A tyrosine on a strand of the target, a DUF1877 domain-containing protein from Flavobacterium, marks the site where a 76-residue minibinder lays its third helix.

Target sequence: MALTGSLYKLSNEELKNQIKNKFSELESLKETADLSYYAIDLLEILNKFSGLGSETVGKIIQGDNSFSPEDGYIGYSSSEEVKINKETILDKITIEKFVEFWETGEQQNFAHTQSQNKTFVLKYFENIKEAYETAVNENMALIFRIG

Starting binder: GSAGYRKLTAEQKRKIQAFVKEKIDKRGIKTDKDQLLDEVLKKFNFKGVSDKAIRRVAIRERFKKVYLWLKDFNKR

The two are predicted to dock like this:
């Protein structure tokens, strides 16, 4: 099984329960975005071209807080953190701007912008934007799983 | 861990871990788990030690590398 990324939507109360149970019941949560095999590529592209810095980029895909499970990475952001991250980071990176990042990376032969992956990586960036919009509209937190 | 099987020694664990580290360092953290585990099981055959015990050590080392990569990403 290759390394995959996923986002799960939940209330702040459900997040408190997951923290308490050490994220043992993730399968009971609503997956709000699938990143498939491209979470790392999204991080690398955004870090390379956005100018925002790795810590800021990381909040979008890894969350504001981390937990170290035996089986990979789990991060999380409260509903308040999700709203802040959407408004101050993600909303500033339009789909058109991300396409510009991709095309610049292609021109530079950047390892994470291989042309055969373009359609998929653009779709997964769109999935992230939709997941954040939905979570903010529903006043929800997010859990990020990469593993 | 199964009845009748021997536990891995510390040296055997270190050999498995070093192999996994080398493969991930060369191929990146997106290295396929199943391919890596197949390679580990072809490489290491310790008398009396189950495949399950060897797989567990390899899987834990892989996920440790993934976690550390993501934490180090934030520090770039």
């Amino acid at each position: 099984m290759a390394l995959t990324g996923s986002l799960y939507k939940l209330s702040n109360e459900e997040l408190k329960n997951q923290i308490k149970n050490k994220f043992s019941e993730l399968e009971s949560l609503k997956e709000t975005a699938d990143l498939s095999y491209y979470a790392i590529d999204l991080l690398e592209i955004l870090n390379k071209f956005s100018g925002l810095g790795s810590e800021t980029v990381g909040k979008i895909i890894q969350g504001d807080n981390s937990f170290s499970p035996e089986d990979g990475y789990i991060g999380y952001s409260s509903s308040e953190e999700v709203k802040i991250n959407k408004e101050t980071i993600l909303d500033k990176i339009t789909i058109e701007k991300f396409v510009e990042f991709w095309e610049t990376g292609e021109q530079q032969n950047f390892a994470h912008t291989q042309s055969q992956n373009k359609t998929f990586v653009l779709k997964y960036f769109e999935n992230i934007k939709e997941a954040y919009e939905t979570a903010v509209n529903e006043n929800m937190a997010l859990i990020f799983r990469i593993g | 861990g199964s009845a009748g099987y021997r536990k891995l020694t510390a040296e055997q664990k270190r050999k498995i871990q070093a192999f996994v580290k080398e493969k991930i360092d060369k191929r990146g953290i997106k290295t396929d788990k199943d391919q890596l585990l197949d390679e580990v099981l072809k490489k290491f055959n310790f008398k009396g030690v189950s495949d399950k015990a060897i797989r567990r050590v390899a899987i834990r080392e892989r996920f440790k590398k993934v976690y550390l990569w993501l934490k180090d990403f934030n520090k770039r």

All structures and binding changes here are computed predictions, not laboratory measurements. Each candidate is built from and compared with the reference, the best design so far. Substitutions are always in the binder.

## Candidate 1

In helix 3, Val66 touches target Leu3, while Leu70 meets target Gln62, Tyr73 and Ile146. Is binding predicted to be better with Val66 to Leu and Leu70 to Phe?

Result: No, far worse. The binder has no reliable placement, so contacts cannot tell us why. The starting design remains the reference.

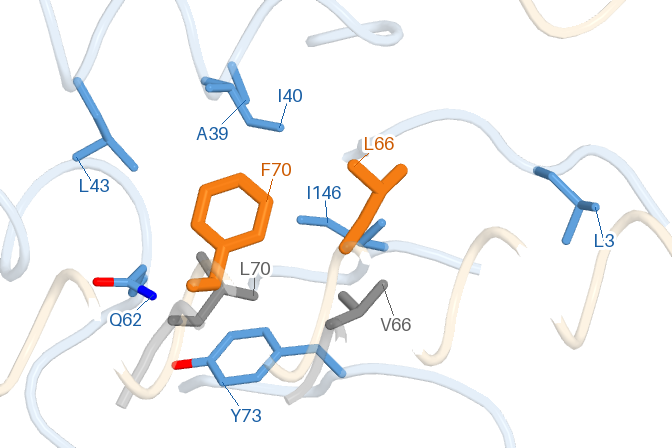
Leu70 to Phe and Val66 to Leu near target Leu3, Gln62 and Tyr73, with old side chains gray, new ones orange and target residues blue. Only one of the repeated predictions is pictured each time, with dashes for its possible hydrogen bonds; the description keeps to bonds found in a majority of the models.

## Candidate 2

Binder Phe63 rests on target Asp71, Gly72 and Gly147. Would you keep or drop a variant pairing Phe63 to Ala with Leu70 to Phe, again beside target Tyr73?

Result: Keep it; predicted binding improves greatly, and this becomes the reference. Phe70 retains leucine's contacts and also reaches target Ile40 and Leu43. Ala63 touches only target Asp71, which gains salt bridges to binder Lys33 and Arg62. The ring may fill a hydrophobic hollow while alanine lets the helix settle, though their contributions cannot be separated.

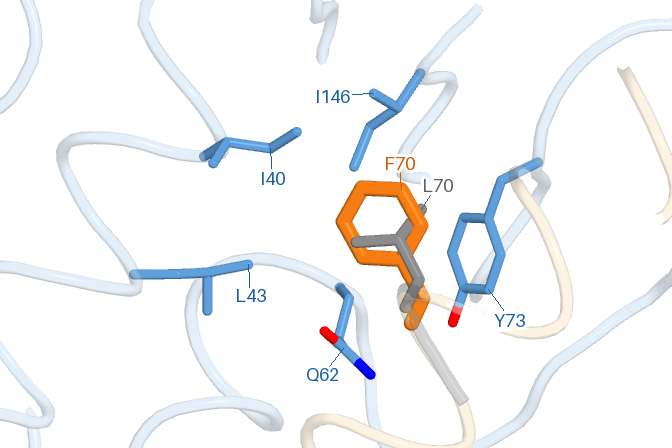
Leu70 to Phe among target Ile40, Leu43, Gln62, Tyr73 and Ile146.

## Candidate 3

Binder Ile59 touches target Asp71, and Val66 now meets target Leu3 and Gly72. A quick check on Ile59 to Arg with Val66 to Leu: gain, loss or wash?

Result: A predicted gain, and the new reference. Both positions keep their partners, while binder Arg60 trades its salt bridge with target Glu70 for hydrogen bonds to target Ser68 and Pro69. The Leu66 and Phe70 pair from candidate 1 is now tolerated, perhaps because bulky Phe63 is gone.

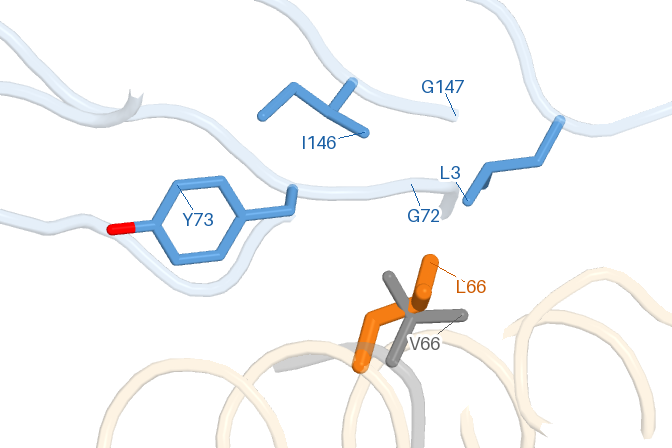
Val66 to Leu beside target Leu3 and Gly72.

## Candidate 4

Binder Lys30 touches target Tyr37 and Ile40 and forms a salt bridge with target Asp41. Binder Asp32 hydrogen-bonds to the target backbone at Met1 and Ala2. Do you think Lys30 to Ser and Asp32 to Ile push affinity up or down?

Result: Down, in the prediction. Ser30 only grazes the target, and Ile32 rests on target Met1 without hydrogen bonds. Losing these polar links probably loosens the binder's loop.

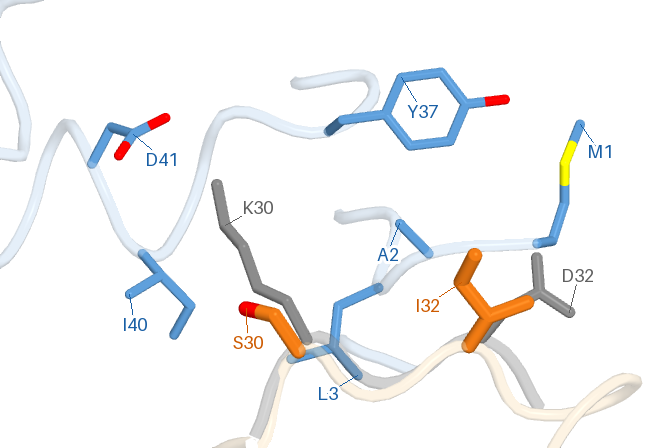
Lys30 to Ser and Asp32 to Ile near target Met1, Ala2, Tyr37 and Asp41.

## Candidate 5

Binder Ile29 leans on target Ile40, and Leu66 on target Leu3 and Gly72. Would a variant with Ile29 to Met and Leu66 to Tyr outcompete the reference?

Result: No, it is predicted to lose badly. No dependable complex emerges. Tyrosine may be too large at 66, although methionine could share the blame.

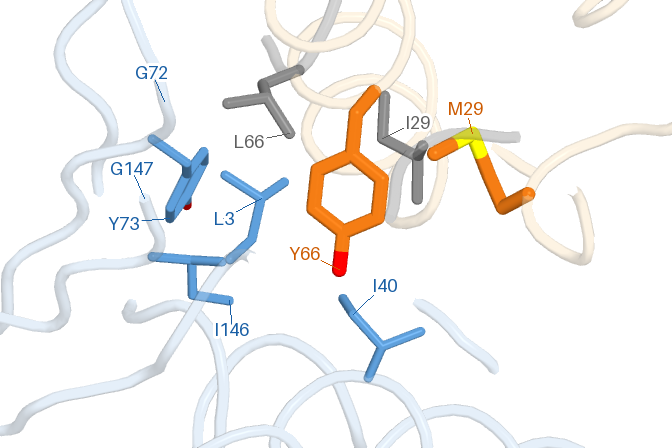
Leu66 to Tyr and Ile29 to Met near target Leu3, Ile40 and Gly72.

## Candidate 6

Binder Ala63 sits against target Asp71, with Leu66 on neighbouring target Gly72 and Leu3. In what direction, if any, would Ala63 to Asp and Leu66 to Val move binding?

Result: Steeply downward, as modelled. Val66 keeps the same partners, but Asp63 lies against target Glu70, Asp71 and Gly72. Repulsion from the nearby negative charge of target Asp71 is a likely cause.

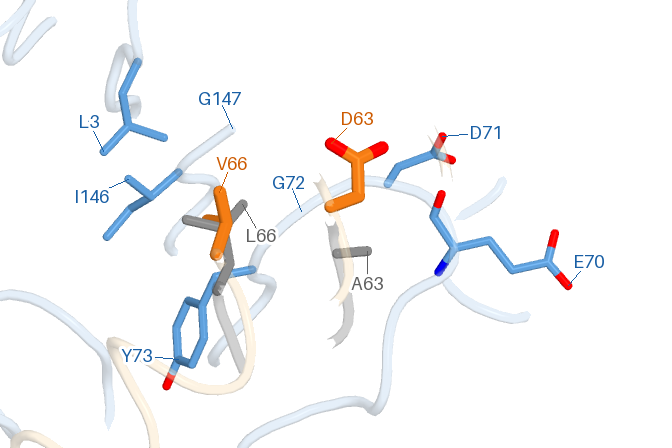
Ala63 to Asp and Leu66 to Val near target Leu3, Glu70 and Asp71.

## Candidate 7

Binder Phe73 lies against target Leu43, Asn47, Ser54 and Val57, and Ile29 against target Ile40. Does the binder hold the target better with Ile29 to Leu and Phe73 to Leu?

Result: No, predicted binding is far worse, and the binder's position becomes uncertain. Leucine may cover too little of the ring's patch, though the change at 29 could also matter.

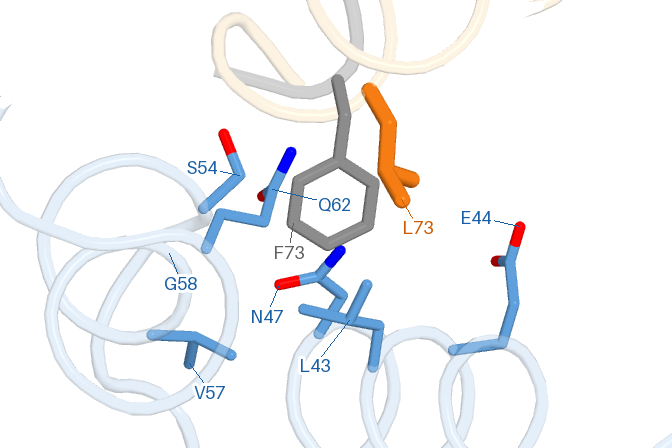
Phe73 to Leu among target Leu43, Asn47, Ser54 and Val57.

## Candidate 8

Binder Lys33 pairs with target Asp71 and bonds through its backbone to target Met1, while Phe70 stretches from target Tyr73 to Ile40 and Leu43. Would you keep or drop Lys33 to Leu with Phe70 to Leu?

Result: Drop it; predicted binding suffers. Leu33 keeps the backbone bond but loses the salt bridge, and Leu70 falls short of target Ile40 and Leu43. Both losses plausibly count.

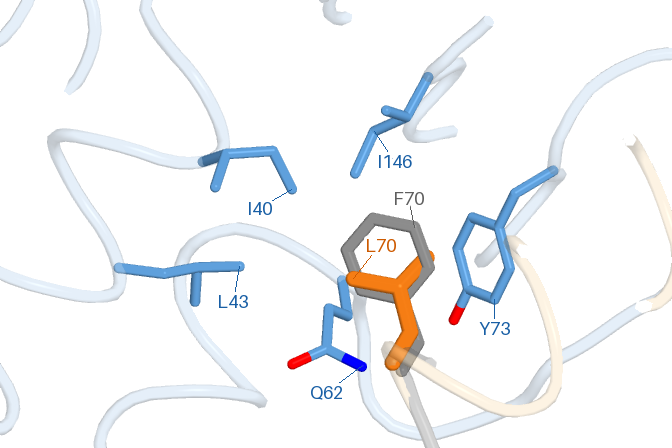
Phe70 to Leu near target Ile40, Leu43 and Tyr73.

## Candidate 9

Leu66 to Val and Phe70 to Leu restore the starting residues at positions touching target Leu3 and Leu43, respectively. Gain, loss or wash?

Result: A computed loss. Val66 keeps its partners, Leu70 again misses target Ile40 and Leu43, and binder Arg60 swaps its hydrogen bonds to target Ser68 and Pro69 for the earlier salt bridge. The smaller pair probably fits less snugly.

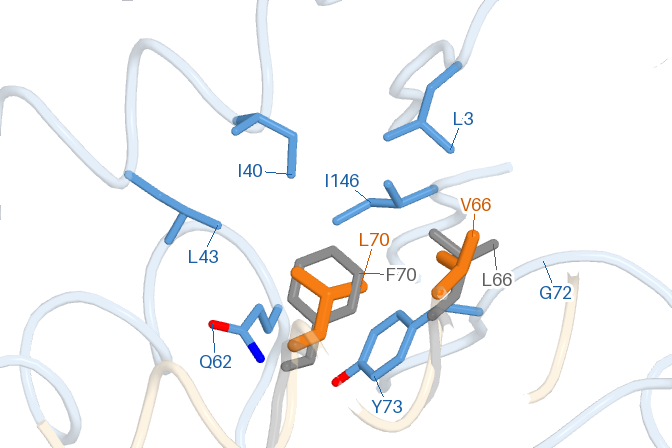
Phe70 to Leu and Leu66 to Val near target Leu3, Ile40 and Leu43.

## Candidate 10

Binder Phe70 and Phe73 cover adjoining patches that share target Leu43. In your opinion, do Phe70 to Asn and Phe73 to Ser raise or lower affinity?

Result: They lower predicted affinity sharply, leaving no trustworthy bound arrangement. Small polar side chains presumably cannot replace the rings on this largely hydrophobic surface.

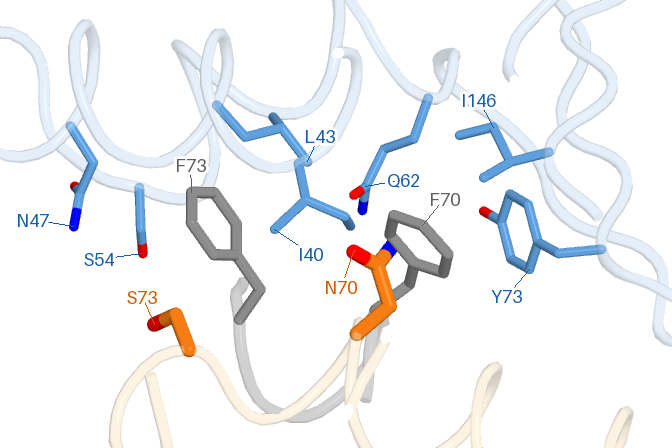
Phe70 to Asn and Phe73 to Ser, overlaid on the reference pose, near target Leu43, Asn47 and Tyr73.

## Candidate 11

Binder Asp32 hydrogen-bonds to target Met1 and Ala2, whereas Lys64 only brushes target Ser68. Would a variant with Asp32 to Tyr and Lys64 to Tyr outcompete the reference?

Result: No, it is expected to lose. Tyr32 touches the same residues without hydrogen bonds, and Tyr64 finds no lasting partner. As with isoleucine at 32, packing seems a poor replacement for bonds to the target's backbone.

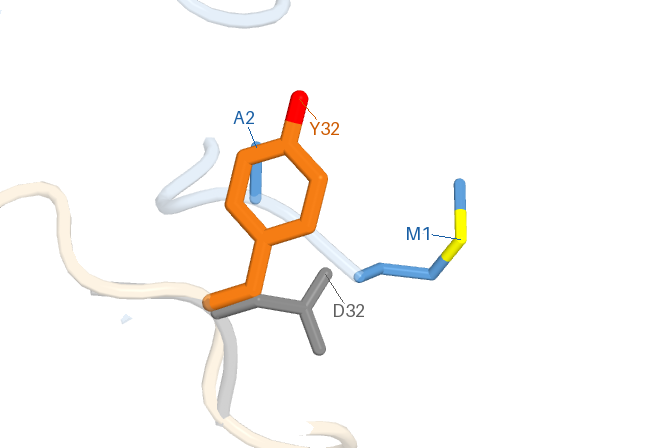
Asp32 to Tyr beside target Met1 and Ala2.

## Candidate 12

Binder Phe70 nestles among target Ile40, Leu43 and Ile146, while Lys75 hardly reaches target Ser54. Which way, if any, would Phe70 to Ser and Lys75 to Tyr move binding?

Result: Far downward in the prediction, with no convincing placement. Since position 75 is peripheral, emptying the hollow at 70 is the likelier cause.

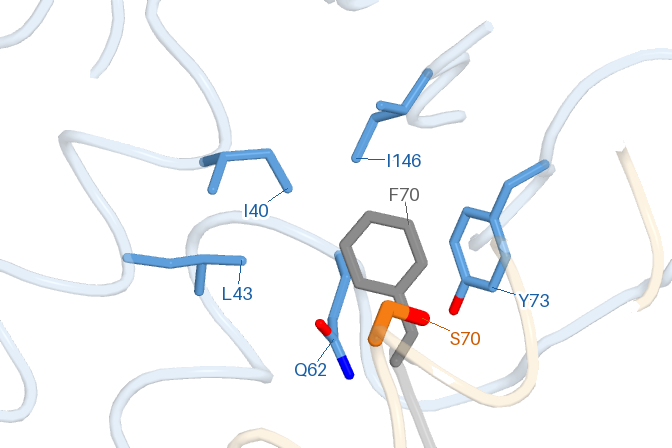
Phe70 to Ser, overlaid on the reference pose, among target Ile40, Leu43 and Ile146.

## Candidate 13

Binder Arg62 forms a salt bridge with target Asp71, and Phe70 reaches across to target Ile40. Is binding better with Arg62 to Phe and Phe70 to Tyr?

Result: No, it is predicted to be far worse. Phe62 touches target Leu3 and offers no salt bridge, while Tyr70 and binder Ile29 both lose target Ile40. The missing charge, a hydroxyl in a nonpolar hollow, or both may be responsible.

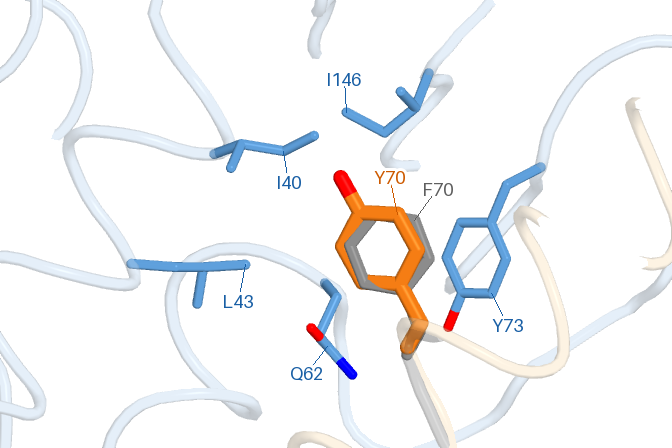
Phe70 to Tyr near target Ile40, Leu43 and Gln62.

## Candidate 14

Binder Asp32 holds target Met1 and Ala2, and Leu66 meets target Leu3 and Gly72. Would you keep or drop Asp32 to Glu with Leu66 to Phe?

Result: Drop it; modelled binding suffers greatly, and the complex is too uncertain to read. Together with candidate 5, this suggests that rings crowd position 66, though the longer acid at 32 may also fit poorly.

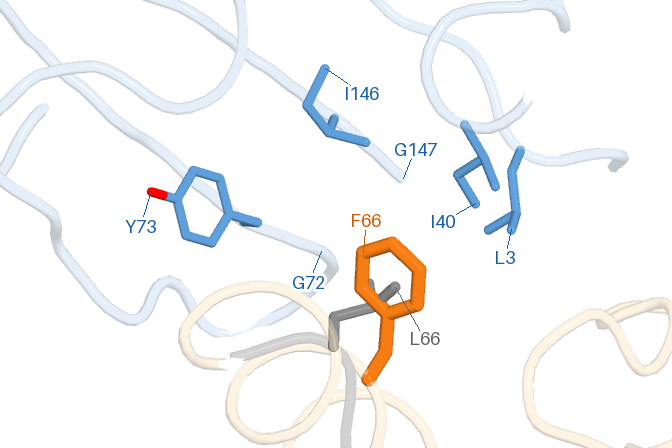
Leu66 to Phe near target Leu3, Gly72 and Ile146.

## Candidate 15

Binder Arg59 rests on target Asp71, and Phe70 occupies the hollow beside target Ile40 and Leu43. Is Arg59 to Gly with Phe70 to Leu a gain, a loss or a wash?

Result: A predicted loss. Gly59 just skims target Glu70, and Leu70 once more gives up target Ile40 and Leu43. That recurring gap points to position 70, although glycine may also weaken the helix.

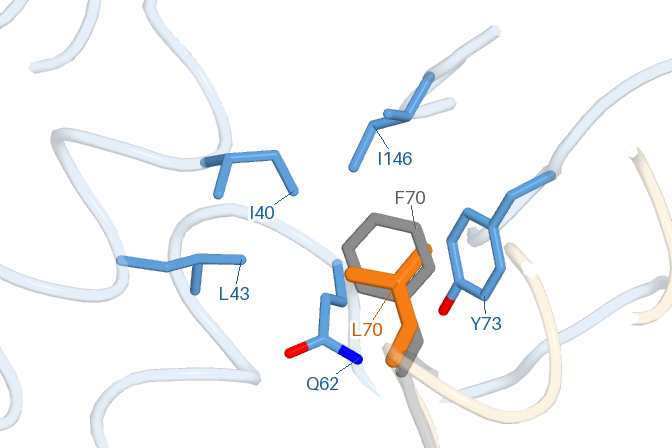
Phe70 to Leu among target Ile40, Leu43, Tyr73 and Ile146.

## Candidate 16

Binder Trp69 covers target Ile40 and Leu43, and Phe73 continues along target Leu43, Asn47, Ser54 and Val57. Would you say Trp69 to Phe and Phe73 to Glu push affinity up or down?

Result: Far down, as computed, with no credible docking. A smaller ring at 69 and a charge facing nonpolar residues at 73 plausibly disrupt the hydrophobic face.

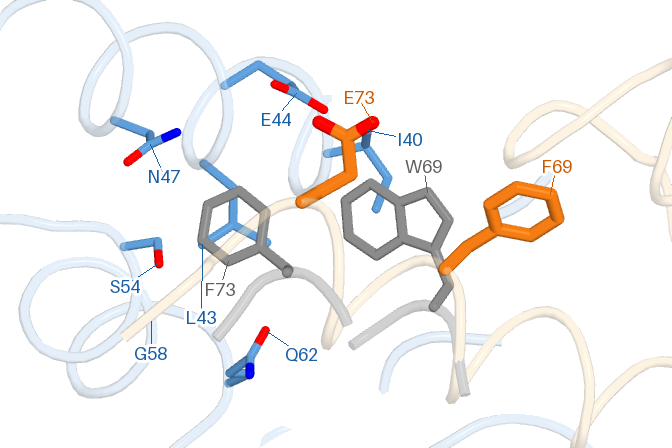
Phe73 to Glu and Trp69 to Phe, overlaid on the reference pose, near target Ile40, Leu43 and Glu44.

## What the target wants

The best design is candidate 3, predicted to bind far better than the start. It carries Ile59 to Arg, Phe63 to Ala, Val66 to Leu and Leu70 to Phe.

Final binder: GSAGYRKLTAEQKRKIQAFVKEKIDKRGIKTDKDQLLDEVLKKFNFKGVSDKAIRRVARRERAKKLYLWFKDFNKR

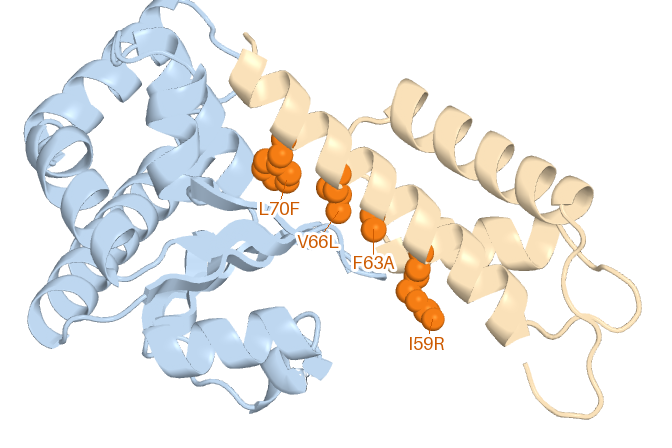
The final complex, with the target pale blue, the binder pale orange and side chains that differ from the start as orange spheres.

The predictions favor a hydrophobic face on binder helix 3, centred on Phe70 among target Ile40, Leu43, Tyr73 and Ile146. Binder Tyr67, Trp69 and Phe73 flank it, with a medium-sized leucine at 66 and a small, neutral residue at 63.

Around that face, they favor polar partners. Binder Lys33, Arg59 and Arg62 surround target Asp71, binder Lys30 pairs with target Asp41, and binder Asp32 and Arg60 hydrogen-bond to the target's backbone.

Because the substitutions come in pairs, each single-position preference is an inference. With that caution, the predictions argue against smaller or more polar residues at 70 and 73, rings at 66, an acid at 63, and giving up the surrounding salt bridges and hydrogen bonds without replacement.